Q: The target is a DUF4258 domain-containing protein from the Parcubacteria group.

Target sequence: MQKKNPLFPQKPALKWTMHVKGKMRFYGLSESRVKRVIAHPERAEAGIAPKTTAVMQPITKKGKITQEIWVMYQDKKTQRTIITAWRYPGKSPVRETIPIPGNIRDELQREGYLT

Starting antibody Fv, numbered sequentially along each chain: VH: QVQLVQSGAEVKKPGSSVKVSCKASGYDFSNSVVHWVRQAPGQGLEWIGYIDTESGDAEYNQKFKDKATITADESTNTAYMELSSLRSEDTAVYYCARGRGGLLYWGQGTLVTVSS VL: DIQMTQSPSTLSASVGDRVTITCSASSSISDVHWYQQKPGKAPKLLIYTTSYLASGVPARFSGSGSGTEFTLTISSLQPDDFATYYCHQLYSSPPTFGQGTKVEVK

Structure prediction before any mutation:
Amino acid sequence: MQKKNPLFPQKPALKWTMHVKGKMRFYGLSESRVKRVIAHPERAEAGIAPKTTAVMQPITKKGKITQEIWVMYQDKKTQRTIITAWRYPGKSPVRETIPIPGNIRDELQREGYLT
Amino acid sequence: QVQLVQSGAEVKKPGSSVKVSCKASGYDFSNSVVHWVRQAPGQGLEWIGYIDTESGDAEYNQKFKDKATITADESTNTAYMELSSLRSEDTAVYYCARGRGGLLYWGQGTLVTVSS
Amino acid sequence: DIQMTQSPSTLSASVGDRVTITCSASSSISDVHWYQQKPGKAPKLLIYTTSYLASGVPARFSGSGSGTEFTLTISSLQPDDFATYYCHQLYSSPPTFGQGTKVEVK
């Protein structure tokens, strides 16, 4: 059994919601890609639900941002629940709200993630 | 321009195997997934599985878990699907598709015919 | 597995007709995607996420629905629209297609 080095904090256990797995199939996002966005975000914002975080990595081609990959998750002690993910075309404006698609907001409301 | 070009039609005997290739161009192969879908003659579409082309992790429809093996080669931008223990019921057109915003880009299909 | 059931299986129509195809899921799903397929060709994505047109798809195509009931509508059928249409869910594993609806000349 490999012991943890106390100088390197443990990663939270990941829980993949049914919603995010469906979105990953739709958008063509692997678990490793989603983990990469979470580990190395260019932007980190409050999510649209209580105690959630939304993070982003851009996709750049020839020095231009052509899309952004967004992931929304919630941490509870040792568990990270990955709630949803999407691709945004181009570069989103920096503002108070994240560029979550309306259909995803409606789906999260229906599934009880927003209250 | 995104393209998925599949290997040519195959005629196989029962009990043999076949490996269908799907060569991708016009996009970052390593940052995507490739789906495999089949269509028997006169029938509808049936999902087989997909592969994360970066990690090599695959997810399968349970129906095909012991029939199909999906792999990818990043160095050649090519996904593969091997079908084993072929039976006449495996006669179908097999498609690869890039999973980005649904199944937006499809290969041309590969007819695999299994007959004695 | 979530079964996707389309109605009707075959539909005879004339150019200019309004065409409606229904897709029912055996349990609630987030959304559906619609594909058009012509003989000898790969399927082509028409509508993603229930109601959004794929790039290059004419505005006469539309989609709606939620939960277990979804529809594809062609407002004024054109000669290019005679084809087979499939609904598809990516919400639950395994992803599943409807059995298809063939739209043919009346």

A: All structures and binding effects here are computed, not measured.

Q: The first round is VH p.Phe29Ser. Is it predicted to bind better or worse than the starting design?

A: Far worse. This CDR-H1 phenylalanine makes no steady target contact, yet with serine the complex cannot be placed reliably. The contacts do not explain this.

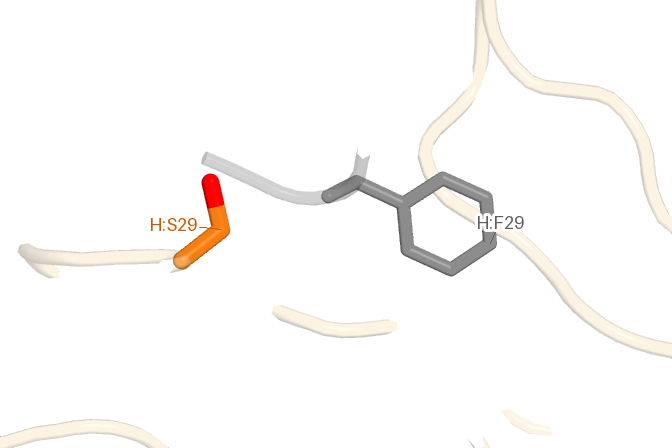
VH p.Phe29Ser overlaid on the earlier pose, with the old side chain gray, the new one orange and no target residue (blue in other close-ups) near enough to draw. These views use one predicted model apiece and draw its polar contacts as dashes; some don't hold up in repeat predictions, and the text doesn't count them.

Q: Claim: VH p.Arg100Pro + VL p.Ser30Phe makes a better binder. Agree or disagree?

A: Disagree; predicted binding is far worse, with no dependable pose. VH Arg100 lies against target Arg87 despite their like charges, and VL Ser30 against target Glu107. Proline may distort CDR-H3, or phenylalanine may crowd the target helix.

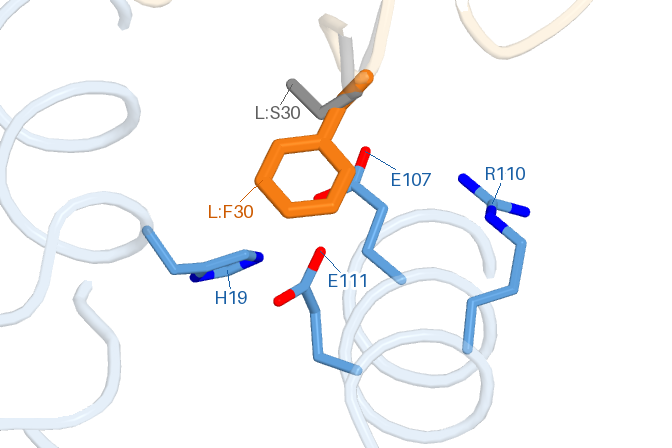
VL p.Ser30Phe with target His19, Glu107, Arg110 and Glu111.

Q: Would ordering VH p.Asp52Asn give me a better binder?

A: No, a far worse one is predicted. In CDR-H2, Asp52 hydrogen-bonds to target Ser30, whereas the asparagine variant has no convincing fit. The two are similar in size, so the carboxylate's charge or stronger hydrogen-bond acceptance probably matters.

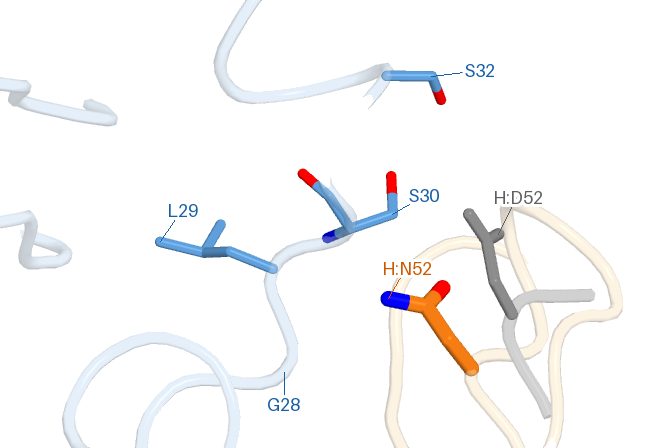
VH p.Asp52Asn with target Gly28, Leu29, Ser30 and Ser32.

Q: How does predicted affinity change with VL p.Leu90Arg + p.Ser93Tyr?

A: It falls sharply, and the pose becomes uncertain. In CDR-L3, Leu90 rests on target Arg25 and Phe26, its backbone bonding to Arg25, which VL Ser93 only grazes. The new arginine might repel target Arg25, but the tyrosine could also contribute.

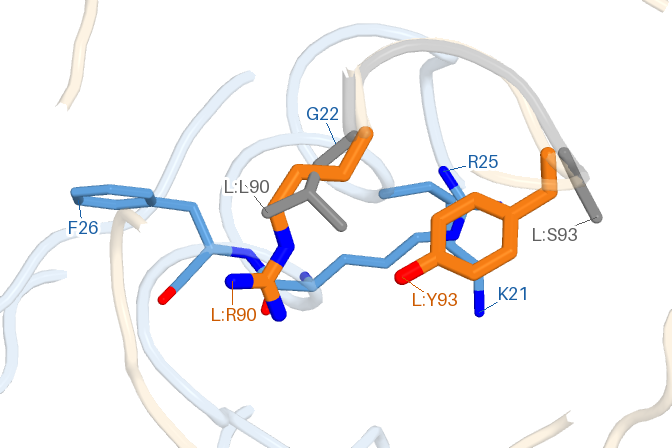
VL p.Leu90Arg + p.Ser93Tyr overlaid on the earlier pose, with target Arg25 and Phe26.

Q: Rank VH p.Gly101Phe against the current lead.

A: The lead is predicted to bind far more strongly. Its CDR-H3 Gly101 forms a backbone-to-backbone hydrogen bond with target Phe26. The variant finds no reliable position, suggesting that a ring obstructs this close approach.

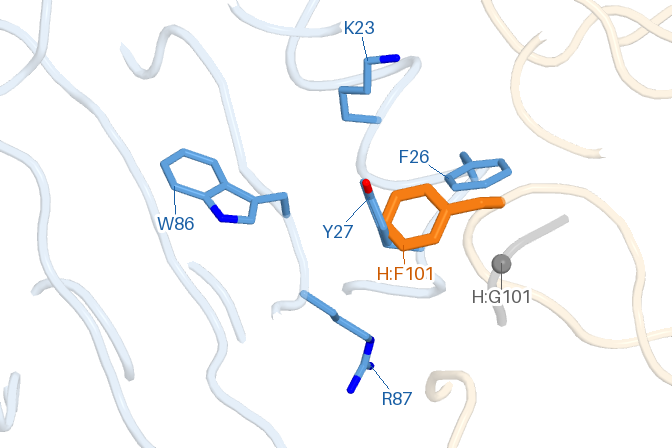
VH p.Gly101Phe overlaid on the earlier pose, with target Lys23, Phe26, Tyr27 and Arg87.

Q: Assume VH p.Gly101Ala instead. Is binding predicted to drop?

A: Yes, steeply, and again the pose is doubtful. Even a methyl group seems too much. Bonding to target Phe26 may require glycine's tiny size or the backbone angles it allows.

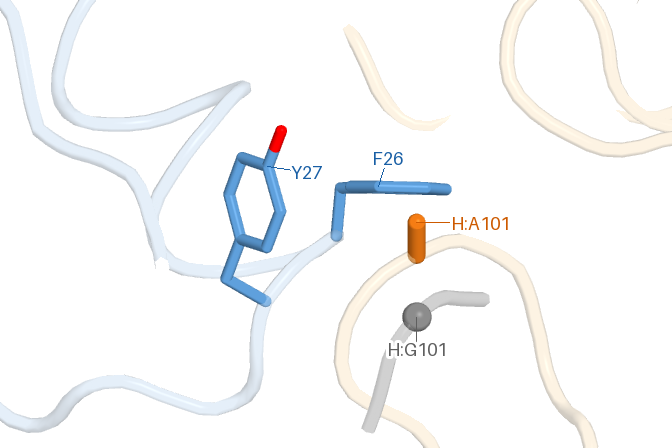
VH p.Gly101Ala overlaid on the earlier pose, with target Phe26 and Tyr27.

Q: I am considering VL p.Ser30Asp. Better or worse?

A: Neither; predicted binding is about the same, so the lead stays. In CDR-L1, serine's contact with target Glu107 gives way to a salt bridge with target Lys23, but aspartate also sits near Glu107's negative charge. Attraction and repulsion may cancel. Elsewhere, the VH Asn31 backbone gains a bond to target Arg87.

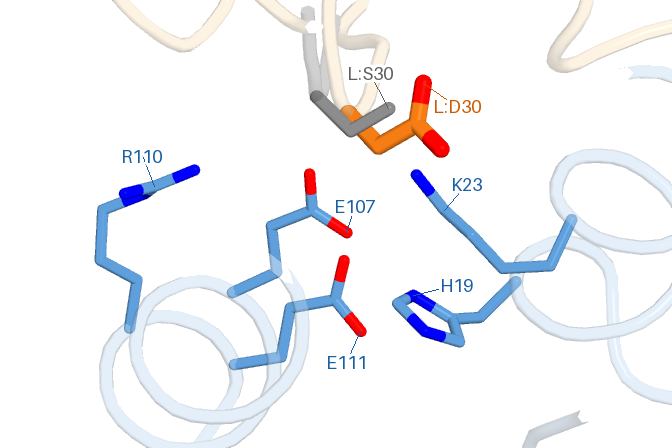
VL p.Ser30Asp with target Lys23, Glu107 and Arg110.

Q: Claim: VH p.Asn31Ser improves on the current lead. Agree?

A: Disagree; it is predicted to bind worse. This CDR-H1 asparagine lies against target Arg33 and hydrogen-bonds to it. Serine, perhaps too short, instead bonds to target Arg87 through its backbone, and VL Ser30 loses touch with target Glu107.

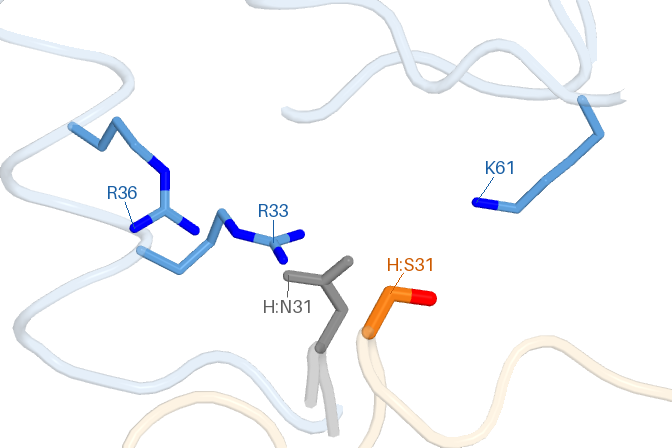
VH p.Asn31Ser with target Arg33, Arg36 and Lys61.

Q: Would VL p.Tyr52His + p.Tyr91Phe be a better order?

A: No, weaker binding is expected, with an unsettled pose. Tyr52 in CDR-L2 only brushes target Asn103. Tyr91 in CDR-L3 leans on target Met18 and bonds through its backbone to target Arg25. This round cannot separate the two substitutions.

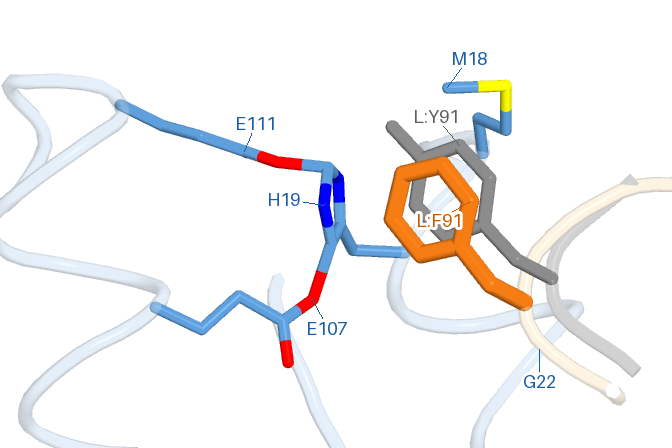
VL p.Tyr91Phe with target Met18, His19 and Gly22.

Q: Describe the change in predicted affinity from VL p.Ser30Arg.

A: It falls a long way. Pairing with target Glu107 is conceivable, but no trustworthy pose emerges. Since serine and aspartate are both tolerated, arginine may be too long, or repelled by target Lys23.

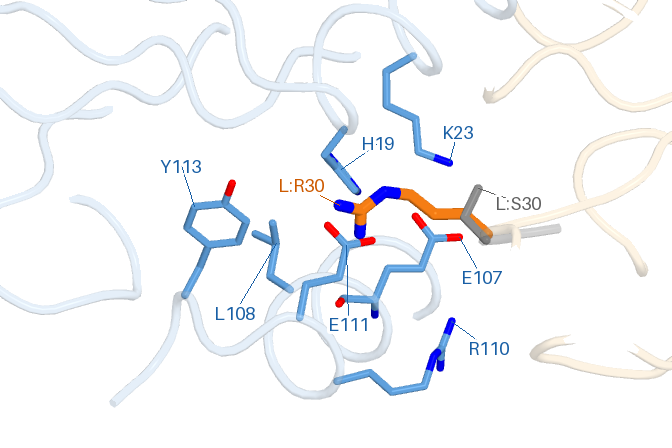
VL p.Ser30Arg overlaid on the earlier pose, with target Lys23, Glu107, Arg110 and Glu111.

Q: Which binds more strongly, VL p.Leu90Tyr or the current lead?

A: The lead, by a wide predicted margin. Leucine fits against target Arg25 and Phe26, while tyrosine leaves the placement unclear. A rigid, bulky ring probably does not suit that space.

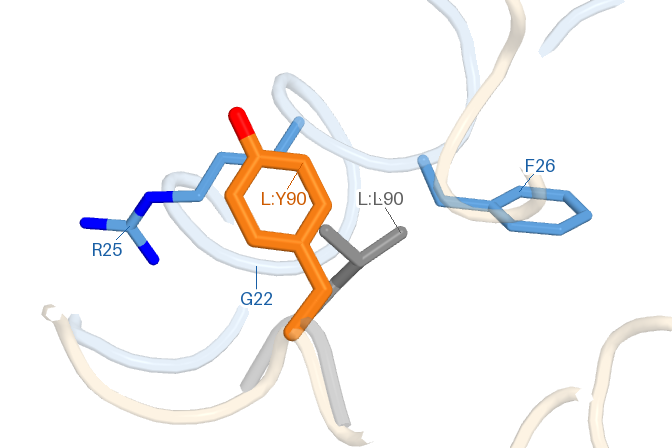
VL p.Leu90Tyr overlaid on the earlier pose, with target Gly22, Arg25 and Phe26.

Q: Suppose VL p.Tyr91Phe is introduced alone. Does predicted binding drop?

A: Yes, and the pose is unreliable. Phenylalanine retains the ring that meets target Met18 and the backbone that bonds to target Arg25. The missing hydroxyl therefore seems to matter, though the contacts do not show why.

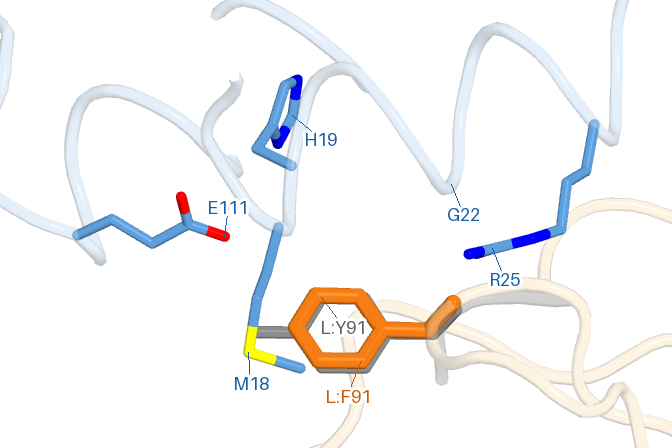
VL p.Tyr91Phe with target Met18, His19, Gly22 and Arg25.

Q: Does VH p.Gly102Ala + VL p.Leu90Ser bind better or worse?

A: Far worse in the prediction, with no clear binding position. VH Gly102 supplies another backbone bond to target Phe26, which alanine may strain. Serine also removes VL Leu90's hydrophobic surface beside that residue. Either could be responsible.

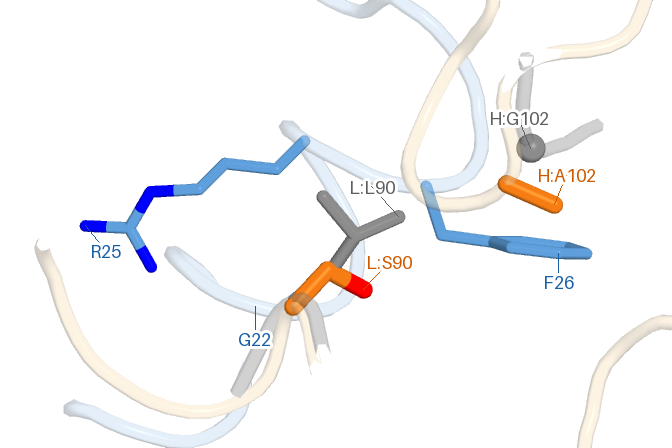
VL p.Leu90Ser + VH p.Gly102Ala overlaid on the earlier pose, with target Gly22, Arg25 and Phe26.

Q: Claim: VH p.Gly99Asn + VL p.His33Tyr beats the current lead. Agree?

A: Disagree; modelled binding is far weaker and the pose indeterminate. VH Gly99 bonds backbone to backbone with target Gly28, and VL His33 touches target Phe26. Both replacements are larger, so crowding at either site is plausible.

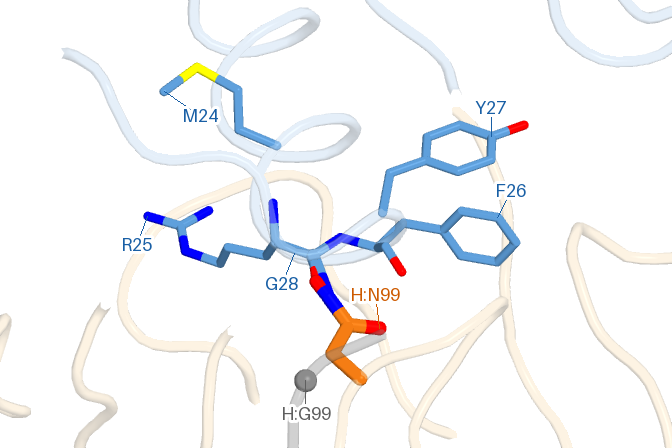
VH p.Gly99Asn with target Phe26, Tyr27 and Gly28.

Q: Would ordering VH p.Phe29Ser + p.Ala58Thr give me a better binder?

A: Yes, a far better one is predicted, and it becomes the lead. Ser29 just grazes target Lys61, and CDR-H2 position 58 makes no steady contact before or after. The gains lie next door: the VH Ser30 backbone bonds to target Arg87, while VH Asp57 meets target Ser30 and bonds to the backbone of target Ser32. VH Arg100 no longer has its charge close to target Arg87, although the VH Asn31 bond to target Arg33 and the VH Tyr50 contact with target Arg25 are lost.

The loops may be settling differently. Ser29 alone fares badly, so Thr58 matters in this pairing, but its effect on its own is unknown.

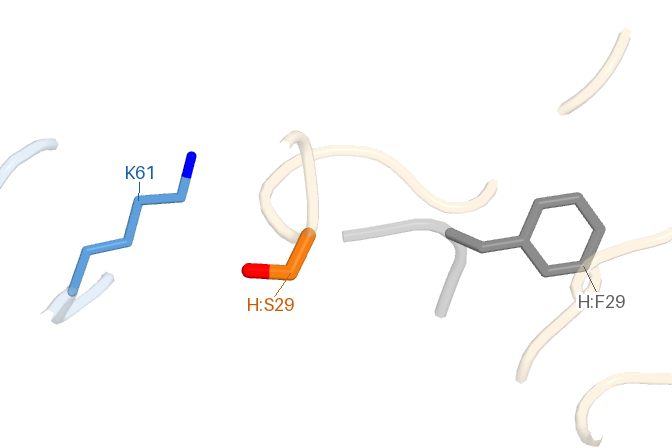
VH p.Phe29Ser with target Lys61, the old binder overlaid on the new pose.

Q: What happens to predicted affinity on adding VH p.Val33Pro?

A: It falls. Both side chains rest on target Gly28, but the new bonds from VH Ser30 and Asp57 disappear, as does VL Ser30's contact with target Glu107. Gains from VH Asn31 to target Arg87, and from VL Thr49 to target Asn103 and Glu107, apparently do not compensate. Proline may constrain CDR-H1 unfavorably.

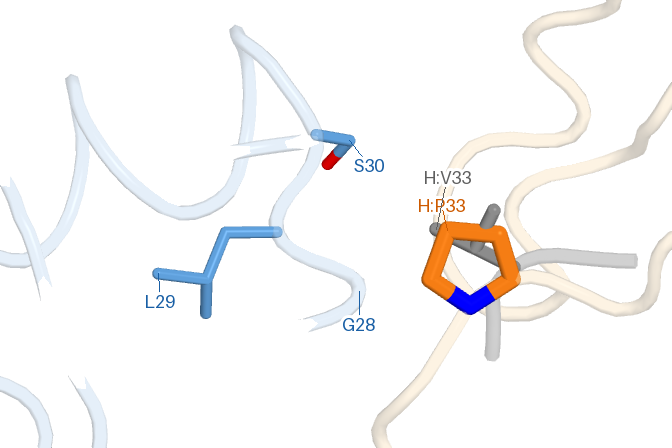
VH p.Val33Pro with target Gly28, Leu29 and Ser30.

Q: Rank VL p.Tyr48Ile against the current lead.

A: The variant is predicted to be stronger and is carried forward. This framework position touches target Phe26 with either residue. A compact hydrophobic side chain may fit that ring better, but the unchanged contacts leave the reason open.

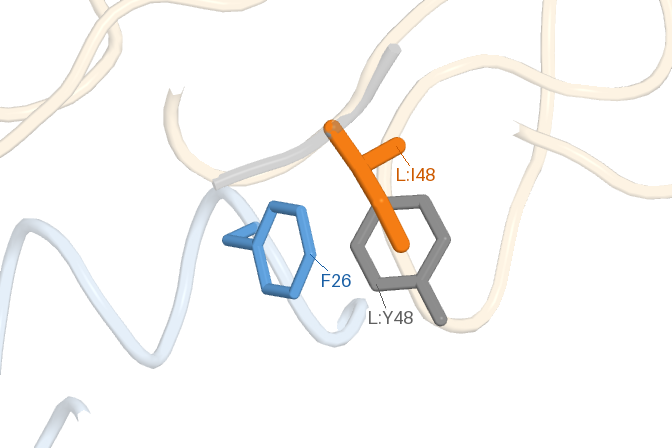
VL p.Tyr48Ile with target Phe26.

Q: Assume VH p.Arg100Ser is added. Is binding predicted to drop?

A: No, it is predicted to rise, and the substitution is kept. Serine still touches target Arg87, and VH Asn31 now meets target Gly28. A small, neutral residue may suit this basic region, although the close approach of like charges is already gone in the preceding lead.

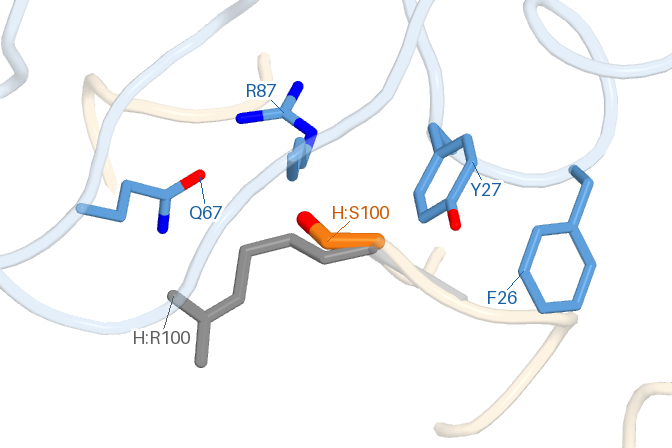
VH p.Arg100Ser with target Phe26, Tyr27, Gln67 and Arg87.

Q: Which design is best overall?

A: The one combining VH p.Phe29Ser + p.Ala58Thr + p.Arg100Ser with VL p.Tyr48Ile. It is predicted to bind far better than the start, with a confidently modelled interface.

Its sequence: VH: QVQLVQSGAEVKKPGSSVKVSCKASGYDSSNSVVHWVRQAPGQGLEWIGYIDTESGDTEYNQKFKDKATITADESTNTAYMELSSLRSEDTAVYYCARGSGGLLYWGQGTLVTVSS VL: DIQMTQSPSTLSASVGDRVTITCSASSSISDVHWYQQKPGKAPKLLIITTSYLASGVPARFSGSGSGTEFTLTISSLQPDDFATYYCHQLYSSPPTFGQGTKVEVK

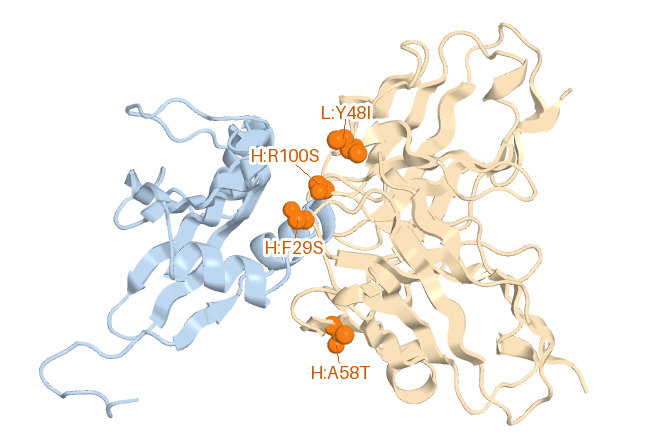
The final complex, with the target pale blue, the binder pale orange and the substituted side chains as orange spheres.

Q: What does this target want from a binder?

A: The predictions favor a close fit around target Arg25, Phe26 and Gly28. VH Gly101 and Gly102 supply backbone bonds to Phe26, while VL His33, Ile48 and Leu90 pack around it. VL Tyr91, hydroxyl intact, is preferred beside target Met18, and valine at VH 33 beside target Gly28.

Around this center, the modelled interface pairs acids with the target's basic residues: VH Asp28 with Lys61, VH Glu54 with Arg36, VH Glu59 with Arg25 and VL Asp31 with Lys23. VH Asp52 and Asp57 hydrogen-bond to target Ser30 and Ser32, respectively. Small residues are favored at VH 100 and VL 30, and VH Ser29 only together with Thr58.

The predictions discourage any side chain at VH 101, proline at VH 33, neutralizing VH Asp52, shortening VH Asn31, arginine at VL 30 and tyrosine at VL 90. Replacing VH Gly99 or Gly102 also looks risky, though each is changed only alongside another substitution.